# Reading a nanobody's interface with a tautomerase-like protein

The surface this nanobody covers is mostly helical, with small alanine and valine side chains lying among charged ones, several of them acidic. It belongs to a 4-oxalocrotonate tautomerase-like domain-containing protein from Burkholderiaceae.

Target sequence: MPTLEVYLPQGHADDRKASLIQGLTQATVDAIGAPAESVRILLSELPATNIGLGGKLTPAGLPVIIAILIAGRTDAQKEALIAALSETSVAVLDVPLQATRVIIKDIPNTSFGLGGQTARALGR

Starting nanobody: QVQLVESGGGMVQPGGSLRLSCAASGFTSNYISDSWVRRAPGKGPEWVSTIWALGIIIYYADSVKGRFTISRDNAKNTLYLQMNSLKPEDTALYYCARQSYDKSTHKFKYHWGQGTQVTVSS

The two are predicted to dock like this:
């Protein structure tokens, strides 16, 4: 049940954003074997005045992806996920690889809720 | 103008080996993945193996796991498929494909080679 919070600059065309969601979903499937329908992606677009790096306003502070996972994936799966999400971002957003930042947050299955029940209660 | 050219096909007896090559030209460094796809006589396309651009994610169809190895030489811009323990059912036209993102249309697209024939028979 991966949830991706994706921060990117304003100004990308709607079709580019749709393709980003498509590509990041496939990256998650390929890297960690999650079913495609279980991957939730939220795009947050920031104006240029809201993007900082090193104390300066710059689009080089994005993209940032926070991938929230139910704990249990291996280090190799996490390495693959970071690589696949970064490569997809480079290809779709036309940013240099070093501008991408991917952060994985593992959460306990008692901290993930679906339909009012914990993932643990649902057998996850 | 992008181009993929396969080579290394041929006739081989069951249990034999072949190495397929796919030379890529005209591409930018902004692609997603390379794949091998095969089409047996009278059948539709079958996905064989995929390697992502950084080489960390590698993926095989169940029918070829343990027998085939995908790899890439970035210095030569060439994709490979090492095929061992070949079976008659591996007989097919083998294509390489590259998935890239088209910045002008905002769409993913596949580029295909022309294919190289592999025939496994006694």

Every structure and outcome here is a computed prediction, not a laboratory measurement. Residues are numbered sequentially along each chain, without an antibody numbering scheme, and belong to the binder unless marked as the target's.

At the start, the binder's CDR1 loop touches target Val90 and Ala91. CDR2 lies across target Asp30, Ala84 and Glu87, while CDR3 reaches target Arg16, Ser19, Val92 and Asp94.

## Variant 1

Is the Trp52→Tyr/Ile56→Phe variant predicted to hold the target more tightly?

Seemingly not; its grip is far looser than the starting design's. Trp52 had rested against target Ala27, Asp30 and Ala84, hydrogen bonding to the aspartate, while Ile56 touched target Ala80. The variant cannot be placed reliably, so neither mutation can be singled out.

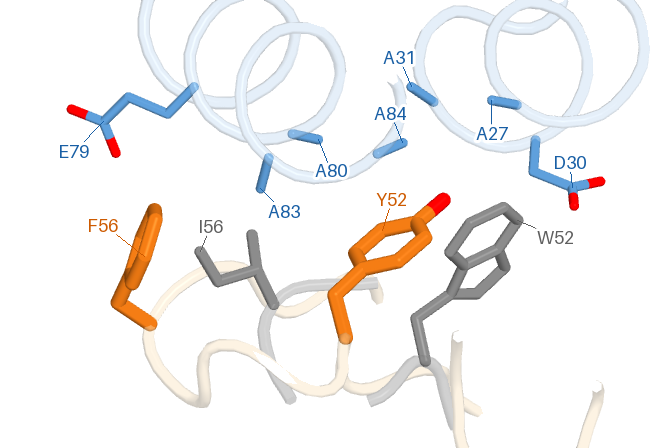
Trp52→Tyr/Ile56→Phe near target Asp30, Ala80 and Ala84, with old side chains gray, new ones orange and target residues blue. Each close-up shows one of several predicted models, with close polar atoms joined by dashes; the text counts only contacts that most of the models share.

## Variant 2

Is predicted binding gained or reduced with Ile57→Val/Tyr59→Pro?

Greatly reduced, and no dependable pose emerges. Ile57 had covered target Asp30, Ala31, Ala80 and Ala84, whereas Tyr59 only grazed the aspartate. Valine may fill that space less well, or proline may distort the backbone supporting CDR2.

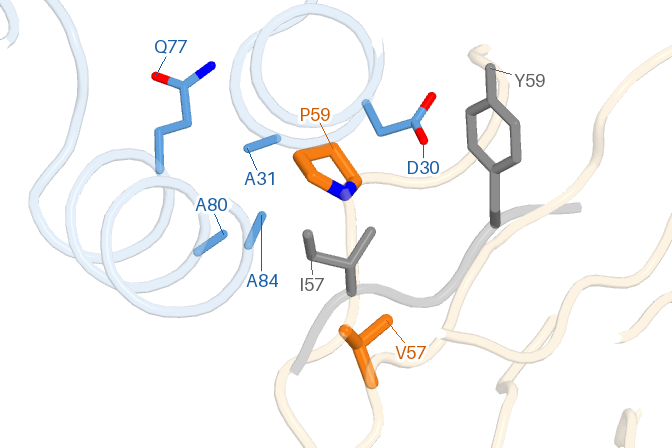
Ile57→Val/Tyr59→Pro beside target Asp30, Ala31, Ala80 and Ala84.

## Variant 3

Which word fits the modelled binding of Ala53→Arg/His106→Tyr: stronger or weaker?

Stronger, making this the best design so far. Arg53 keeps alanine's backbone hydrogen bond to target Glu87. Tyr106 still meets target Asp15 and Arg16 and adds target Ala13, but loses a backbone hydrogen bond to target Ser19, which now bonds to Tyr101. Wider CDR3 coverage may help, although CDR2 sheds some contacts and the two mutations' effects cannot be separated.

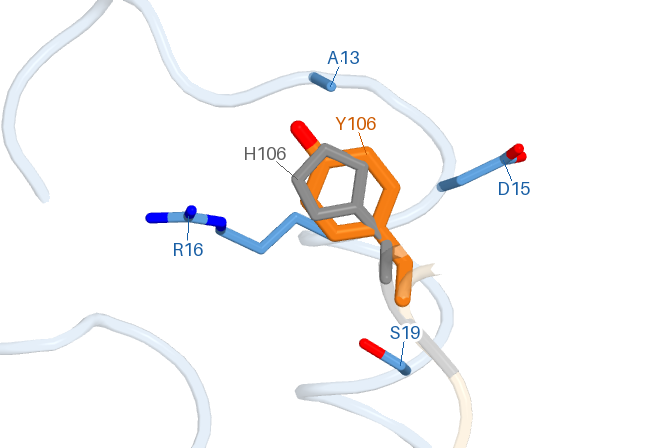
His106→Tyr with target Ala13, Asp15, Arg16 and Ser19.

## Variant 4

What is the predicted effect of Trp52→Arg on binding?

Favourable: binding improves, and the mutation is carried forward. Tryptophan had simply lain against target Ala27, Asp30, Ala84 and Glu87. Arginine forms salt bridges with both acids and hydrogen bonds to target Thr88 and the backbone of target Ala84. Its long, positively charged side chain probably suits this acidic patch better than an aromatic ring does.

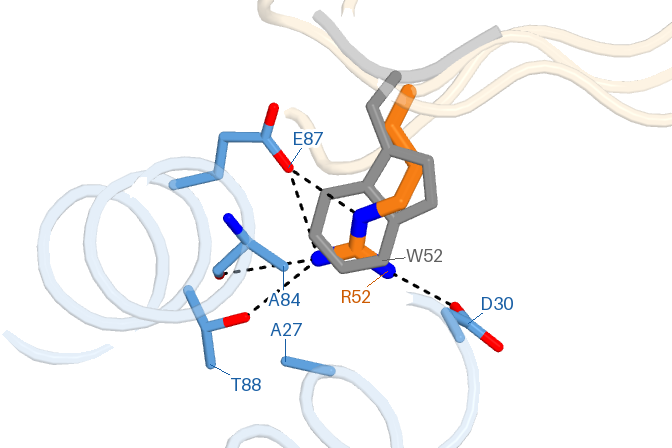
Trp52→Arg among target Asp30, Ala84, Glu87 and Thr88.

## Variant 5

Is the nanobody expected to bind better with Ile57→His/Tyr106→Trp?

No, far worse, leaving its position on the target uncertain. Ile57 had contacted target Ala31 and Ala80, and Tyr106 the patch around target Arg16. Polar histidine may match those alanines poorly, or tryptophan may be too bulky.

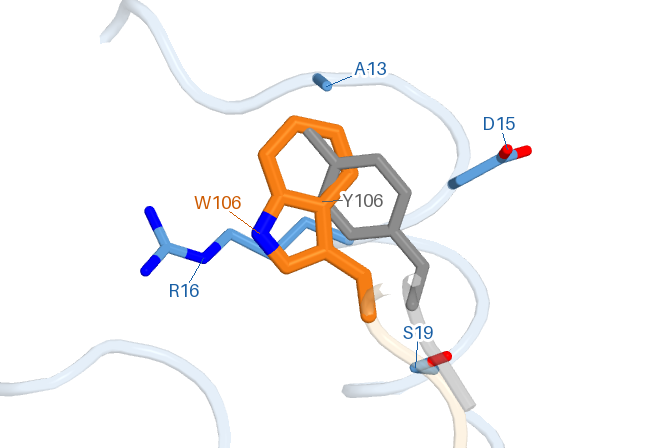
Tyr106→Trp beside target Ala13, Asp15, Arg16 and Ser19.

## Variant 6

Does Ile32→Gly/Ile57→Val cost any predicted binding?

Yes, a great deal. Glycine, lacking a side chain, gives up Ile32's contact with target Ala91, while Val57 still reaches target Ala31 and Ala80 and adds target Asp30. Tyr31 now meets target Ala91, but Phe108 leaves target Val92. Trimming the two isoleucines may unsettle the surrounding packing.

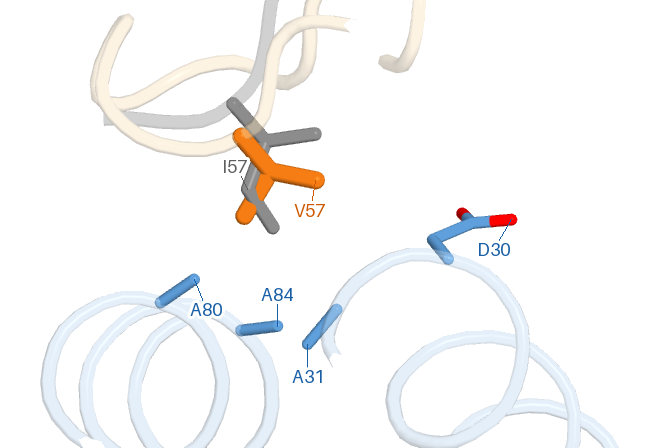
Ile57→Val with target Asp30, Ala31, Ala80 and Ala84.

## Variant 7

Does the Lys103→Asp variant, as modelled, grip the target more tightly?

Seemingly not; its grip stays similar. Lysine's salt bridge to target Asp94 gives way to one between aspartate and target Arg16. Either charge finds a partner, which may explain the even trade. The best design so far keeps Lys103.

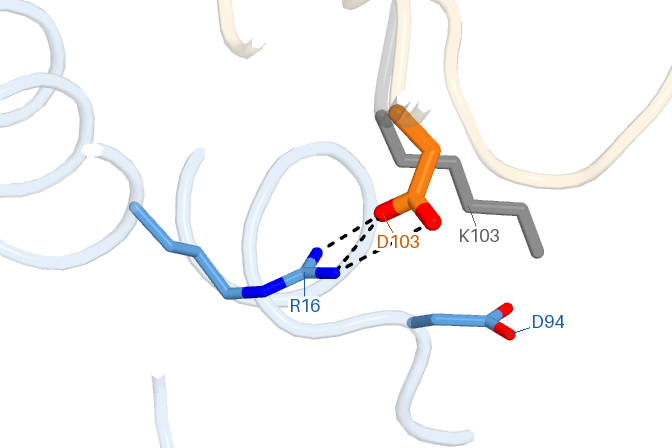
Lys103→Asp with target Arg16 and Asp94.

## Variant 8

Is computed binding gained or reduced with Arg52→Lys/Tyr101→His?

Sharply reduced. Lys52 merely touches target Glu87, making none of arginine's salt bridges or hydrogen bonds. His101 keeps the hydrogen bond to target Ser19 but loses contact with target Ala91. Positive charge alone seems unable to reproduce the network of arginine's branched tip, though either mutation could contribute.

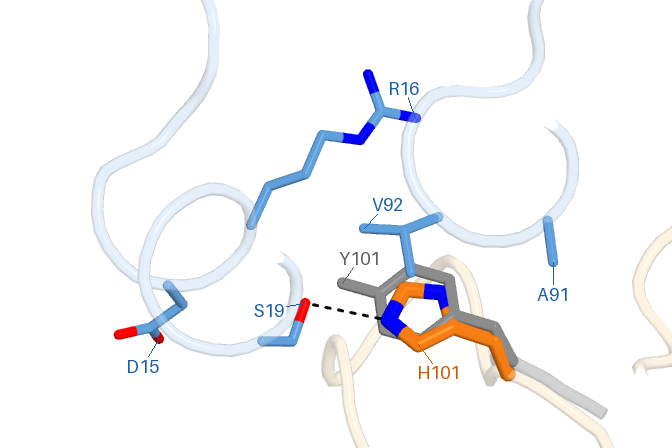
Tyr101→His near target Ser19, Ala91 and Val92.

## Variant 9

Stronger or weaker: which describes predicted binding with Tyr59→Leu/Tyr106→His?

Stronger, and both mutations are kept. Leu59 leans against target Asp30, to which tyrosine had hydrogen bonded, and His106, the starting residue, makes the same contacts as Tyr106. Arg52 gains packing against target Ala27 and Asp30, as does Ile57 against target Ala84, suggesting that CDR2 settles more snugly.

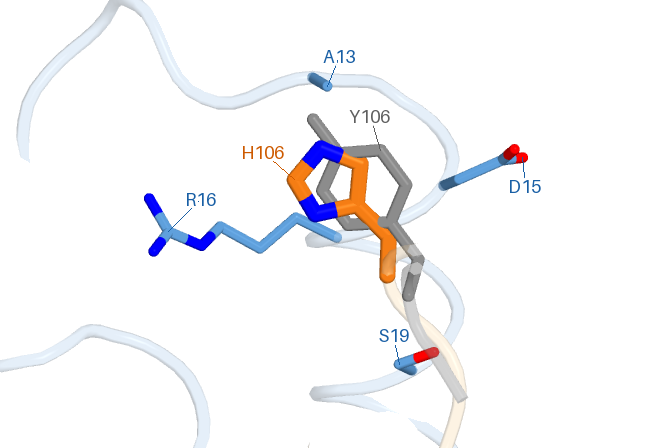
Tyr106→His beside target Ala13, Asp15, Arg16 and Ser19.

## Variant 10

How is Arg52→Val/His106→Ile expected to affect binding?

Very unfavourably: binding suffers, and the complex has no trustworthy arrangement. Short, uncharged valine cannot bridge target Asp30 and Glu87 as arginine did, which is a plausible cause. Isoleucine may also suit the charged target Asp15 and Arg16 less well than histidine.

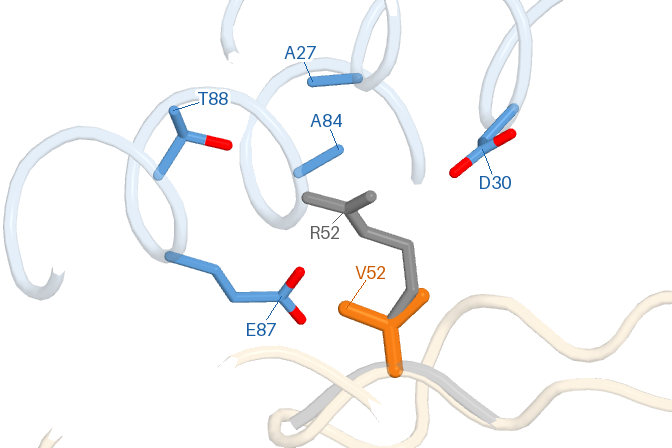
Arg52→Val, laid onto the earlier design's pose, with target Asp30, Glu87 and Thr88.

## Variant 11

Is the nanobody predicted to bind better with Asn30→Gly/Ile56→Val?

Yes, better, and this becomes the best design so far. Val56 touches target Ala80 as well as target Ala83, where isoleucine met only the latter. Binder position 30 just brushes target Ala91 before and after. The smaller valine may sit more comfortably against the helix, though glycine could also help by relaxing CDR1.

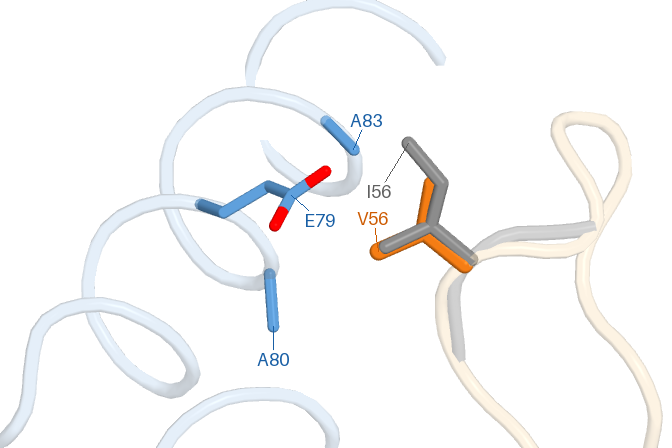
Ile56→Val near target Glu79, Ala80 and Ala83.

## Variant 12

Does Leu59→Lys/Phe108→Lys cost anything in modelled binding?

Yes, some binding is lost. Lys59 stays against target Asp30 and adds a hydrogen bond to its backbone. Lys108, however, finds no lasting partner where phenylalanine covered target Ser19, Gly23 and Val92. Losing the ring from this uncharged patch is the likelier cause.

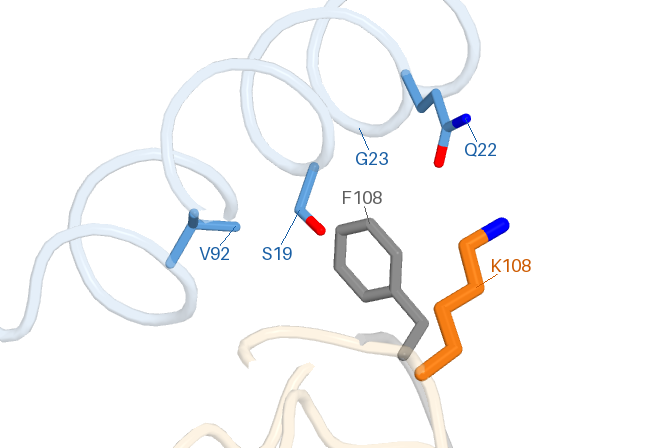
Phe108→Lys with target Ser19, Gln22, Gly23 and Val92.

## Variant 13

Is the Ile32→Val/Leu54→Asn variant expected to hold on more tightly?

Seemingly not; its grip loosens. Val32 scarcely reaches target Ala91, on which isoleucine rested. Asn54 preserves leucine's contacts with target Ala83 and Glu87, including the backbone hydrogen bond, but Arg52 loses its bond to target Ala84. Reduced hydrophobic surface at either mutated position may be responsible.

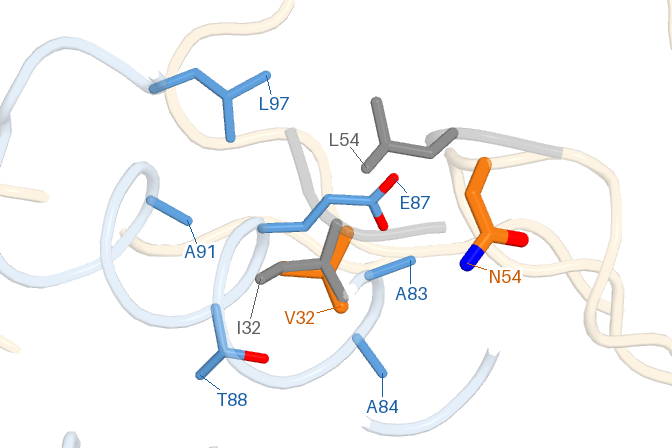
Ile32→Val/Leu54→Asn near target Ala83, Glu87 and Ala91.

## Variant 14

With Arg52→Phe/Tyr101→Phe, is predicted binding gained or reduced?

Heavily reduced, with no convincing placement on the target. Phe52 has no means of forming arginine's salt bridges to target Asp30 and Glu87. Tyr101, which lay against target Ser19, Ala91 and Val92, loses only its hydroxyl, so it probably accounts for less of the drop.

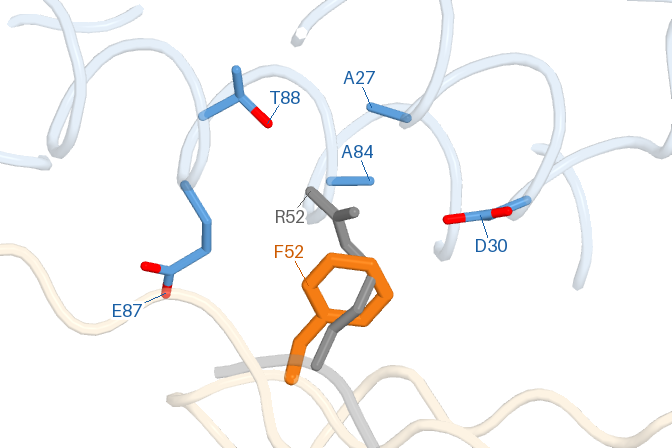
Arg52→Phe among target Ala27, Asp30, Glu87 and Thr88.

## Variant 15

Which word suits the computed binding of the Arg53→Lys variant: stronger or weaker?

Neither; it is about equal, and Arg53 stays. Both side chains lie against target Glu87 without forming a salt bridge, so one long, basic residue apparently serves as well as the other.

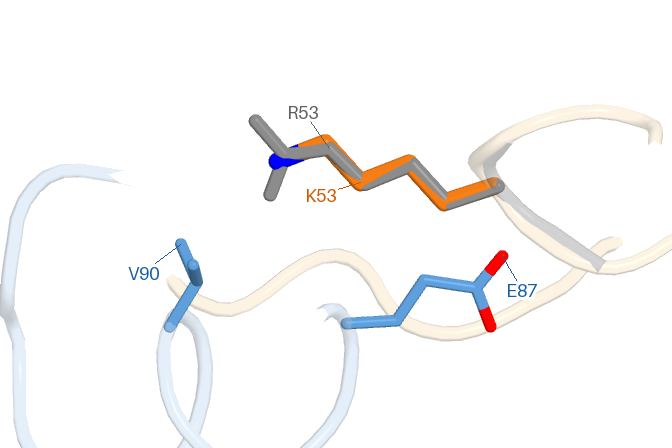
Arg53→Lys beside target Glu87 and Val90.

## Variant 16

What effect does His106→Asp have on predicted binding?

A neutral one: binding is essentially unaltered, and His106 is retained. Aspartate keeps the backbone hydrogen bond to target Ser19, gains a salt bridge to target Arg16 and loses contact with target Ala13. That loss, or repulsion from target Asp15, may offset the new bridge.

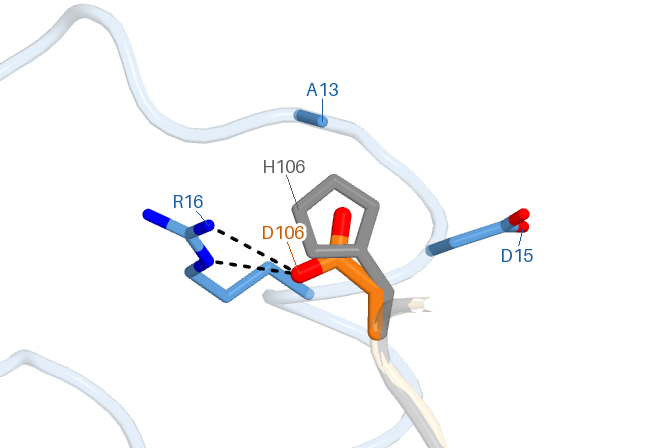
His106→Asp with target Ala13, Asp15 and Arg16.

## Variant 17

Does the modelled nanobody bind better with Leu54→Gln/Phe108→Asn?

No, far worse, and its pose is unresolved. Leu54 had lain against target Ala83 and Glu87, and Phe108 against target Ser19, Gly23 and Val92. Making both polar probably strips hydrophobic packing from CDR2 and CDR3 at once.

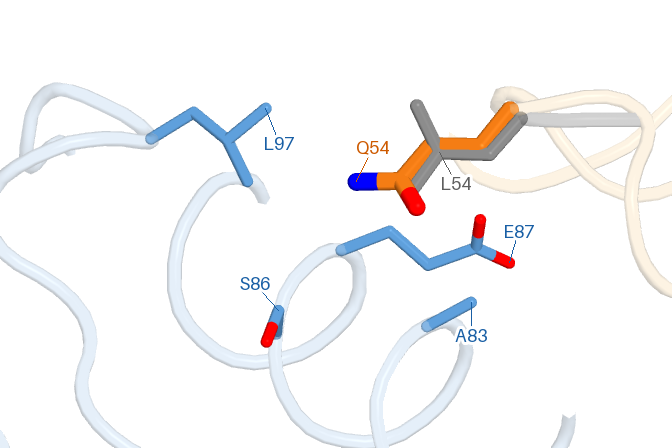
Leu54→Gln near target Ala83, Ser86, Glu87 and Leu97.

## Variant 18

Does Arg52→Asn/Val56→Leu carry any cost in predicted binding?

Yes, a large one. Asn52 makes no stable contact, and Leu56 meets target Glu79 instead of target Ala80 and Ala83. Arg53 gains a salt bridge to target Glu87, but Ile32 and Leu54 lose contacts. That bridge apparently cannot make up for the disrupted interface.

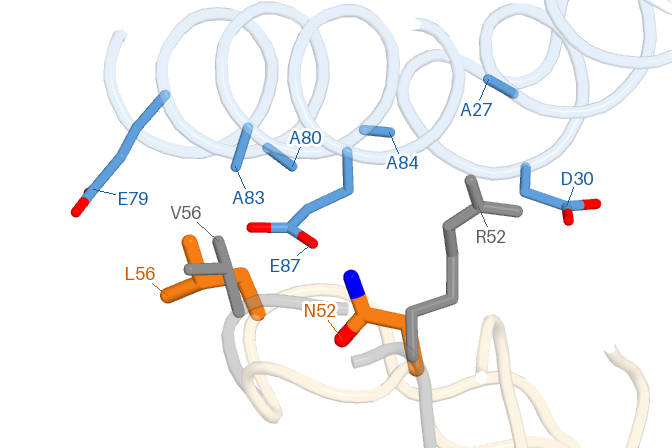
Arg52→Asn/Val56→Leu with target Asp30, Glu79, Ala80, Ala83 and Glu87.

## Which design ranks best overall?

Variant 11, which is predicted to bind far better than the start. It carries Asn30→Gly/Trp52→Arg/Ala53→Arg/Ile56→Val/Tyr59→Leu.

Final sequence: QVQLVESGGGMVQPGGSLRLSCAASGFTSGYISDSWVRRAPGKGPEWVSTIRRLGVIILYADSVKGRFTISRDNAKNTLYLQMNSLKPEDTALYYCARQSYDKSTHKFKYHWGQGTQVTVSS

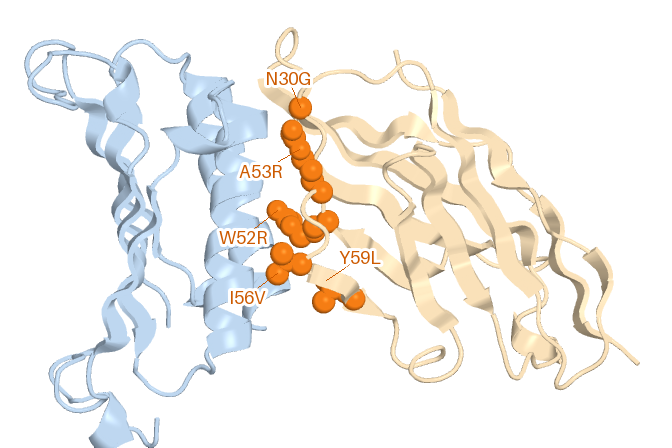
The whole final complex, with the target pale blue, the binder pale orange and side chains that differ from the start as orange spheres.

## What does this target want from a binder?

The predictions favour arginine at binder position 52, linking target Asp30, Glu87 and Thr88. It is the only improvement traced to a single mutation.

Around it they favour aliphatic side chains on the target's alanine-rich helices: Ile32, Leu54, Val56 and Ile57, with Leu59 against target Asp30. In CDR3, the aromatic Tyr101 and Phe108 cover target Ser19 and Val92. Other binder positions are more tolerant, accepting lysine at 53 or aspartate at 103 or 106.

The predictions argue against replacing Arg52, shortening Ile32 or Ile57, putting proline at 59, or making positions 54, 57 or 108 polar. These cautions all come from paired mutations, so each residue's share remains an inference.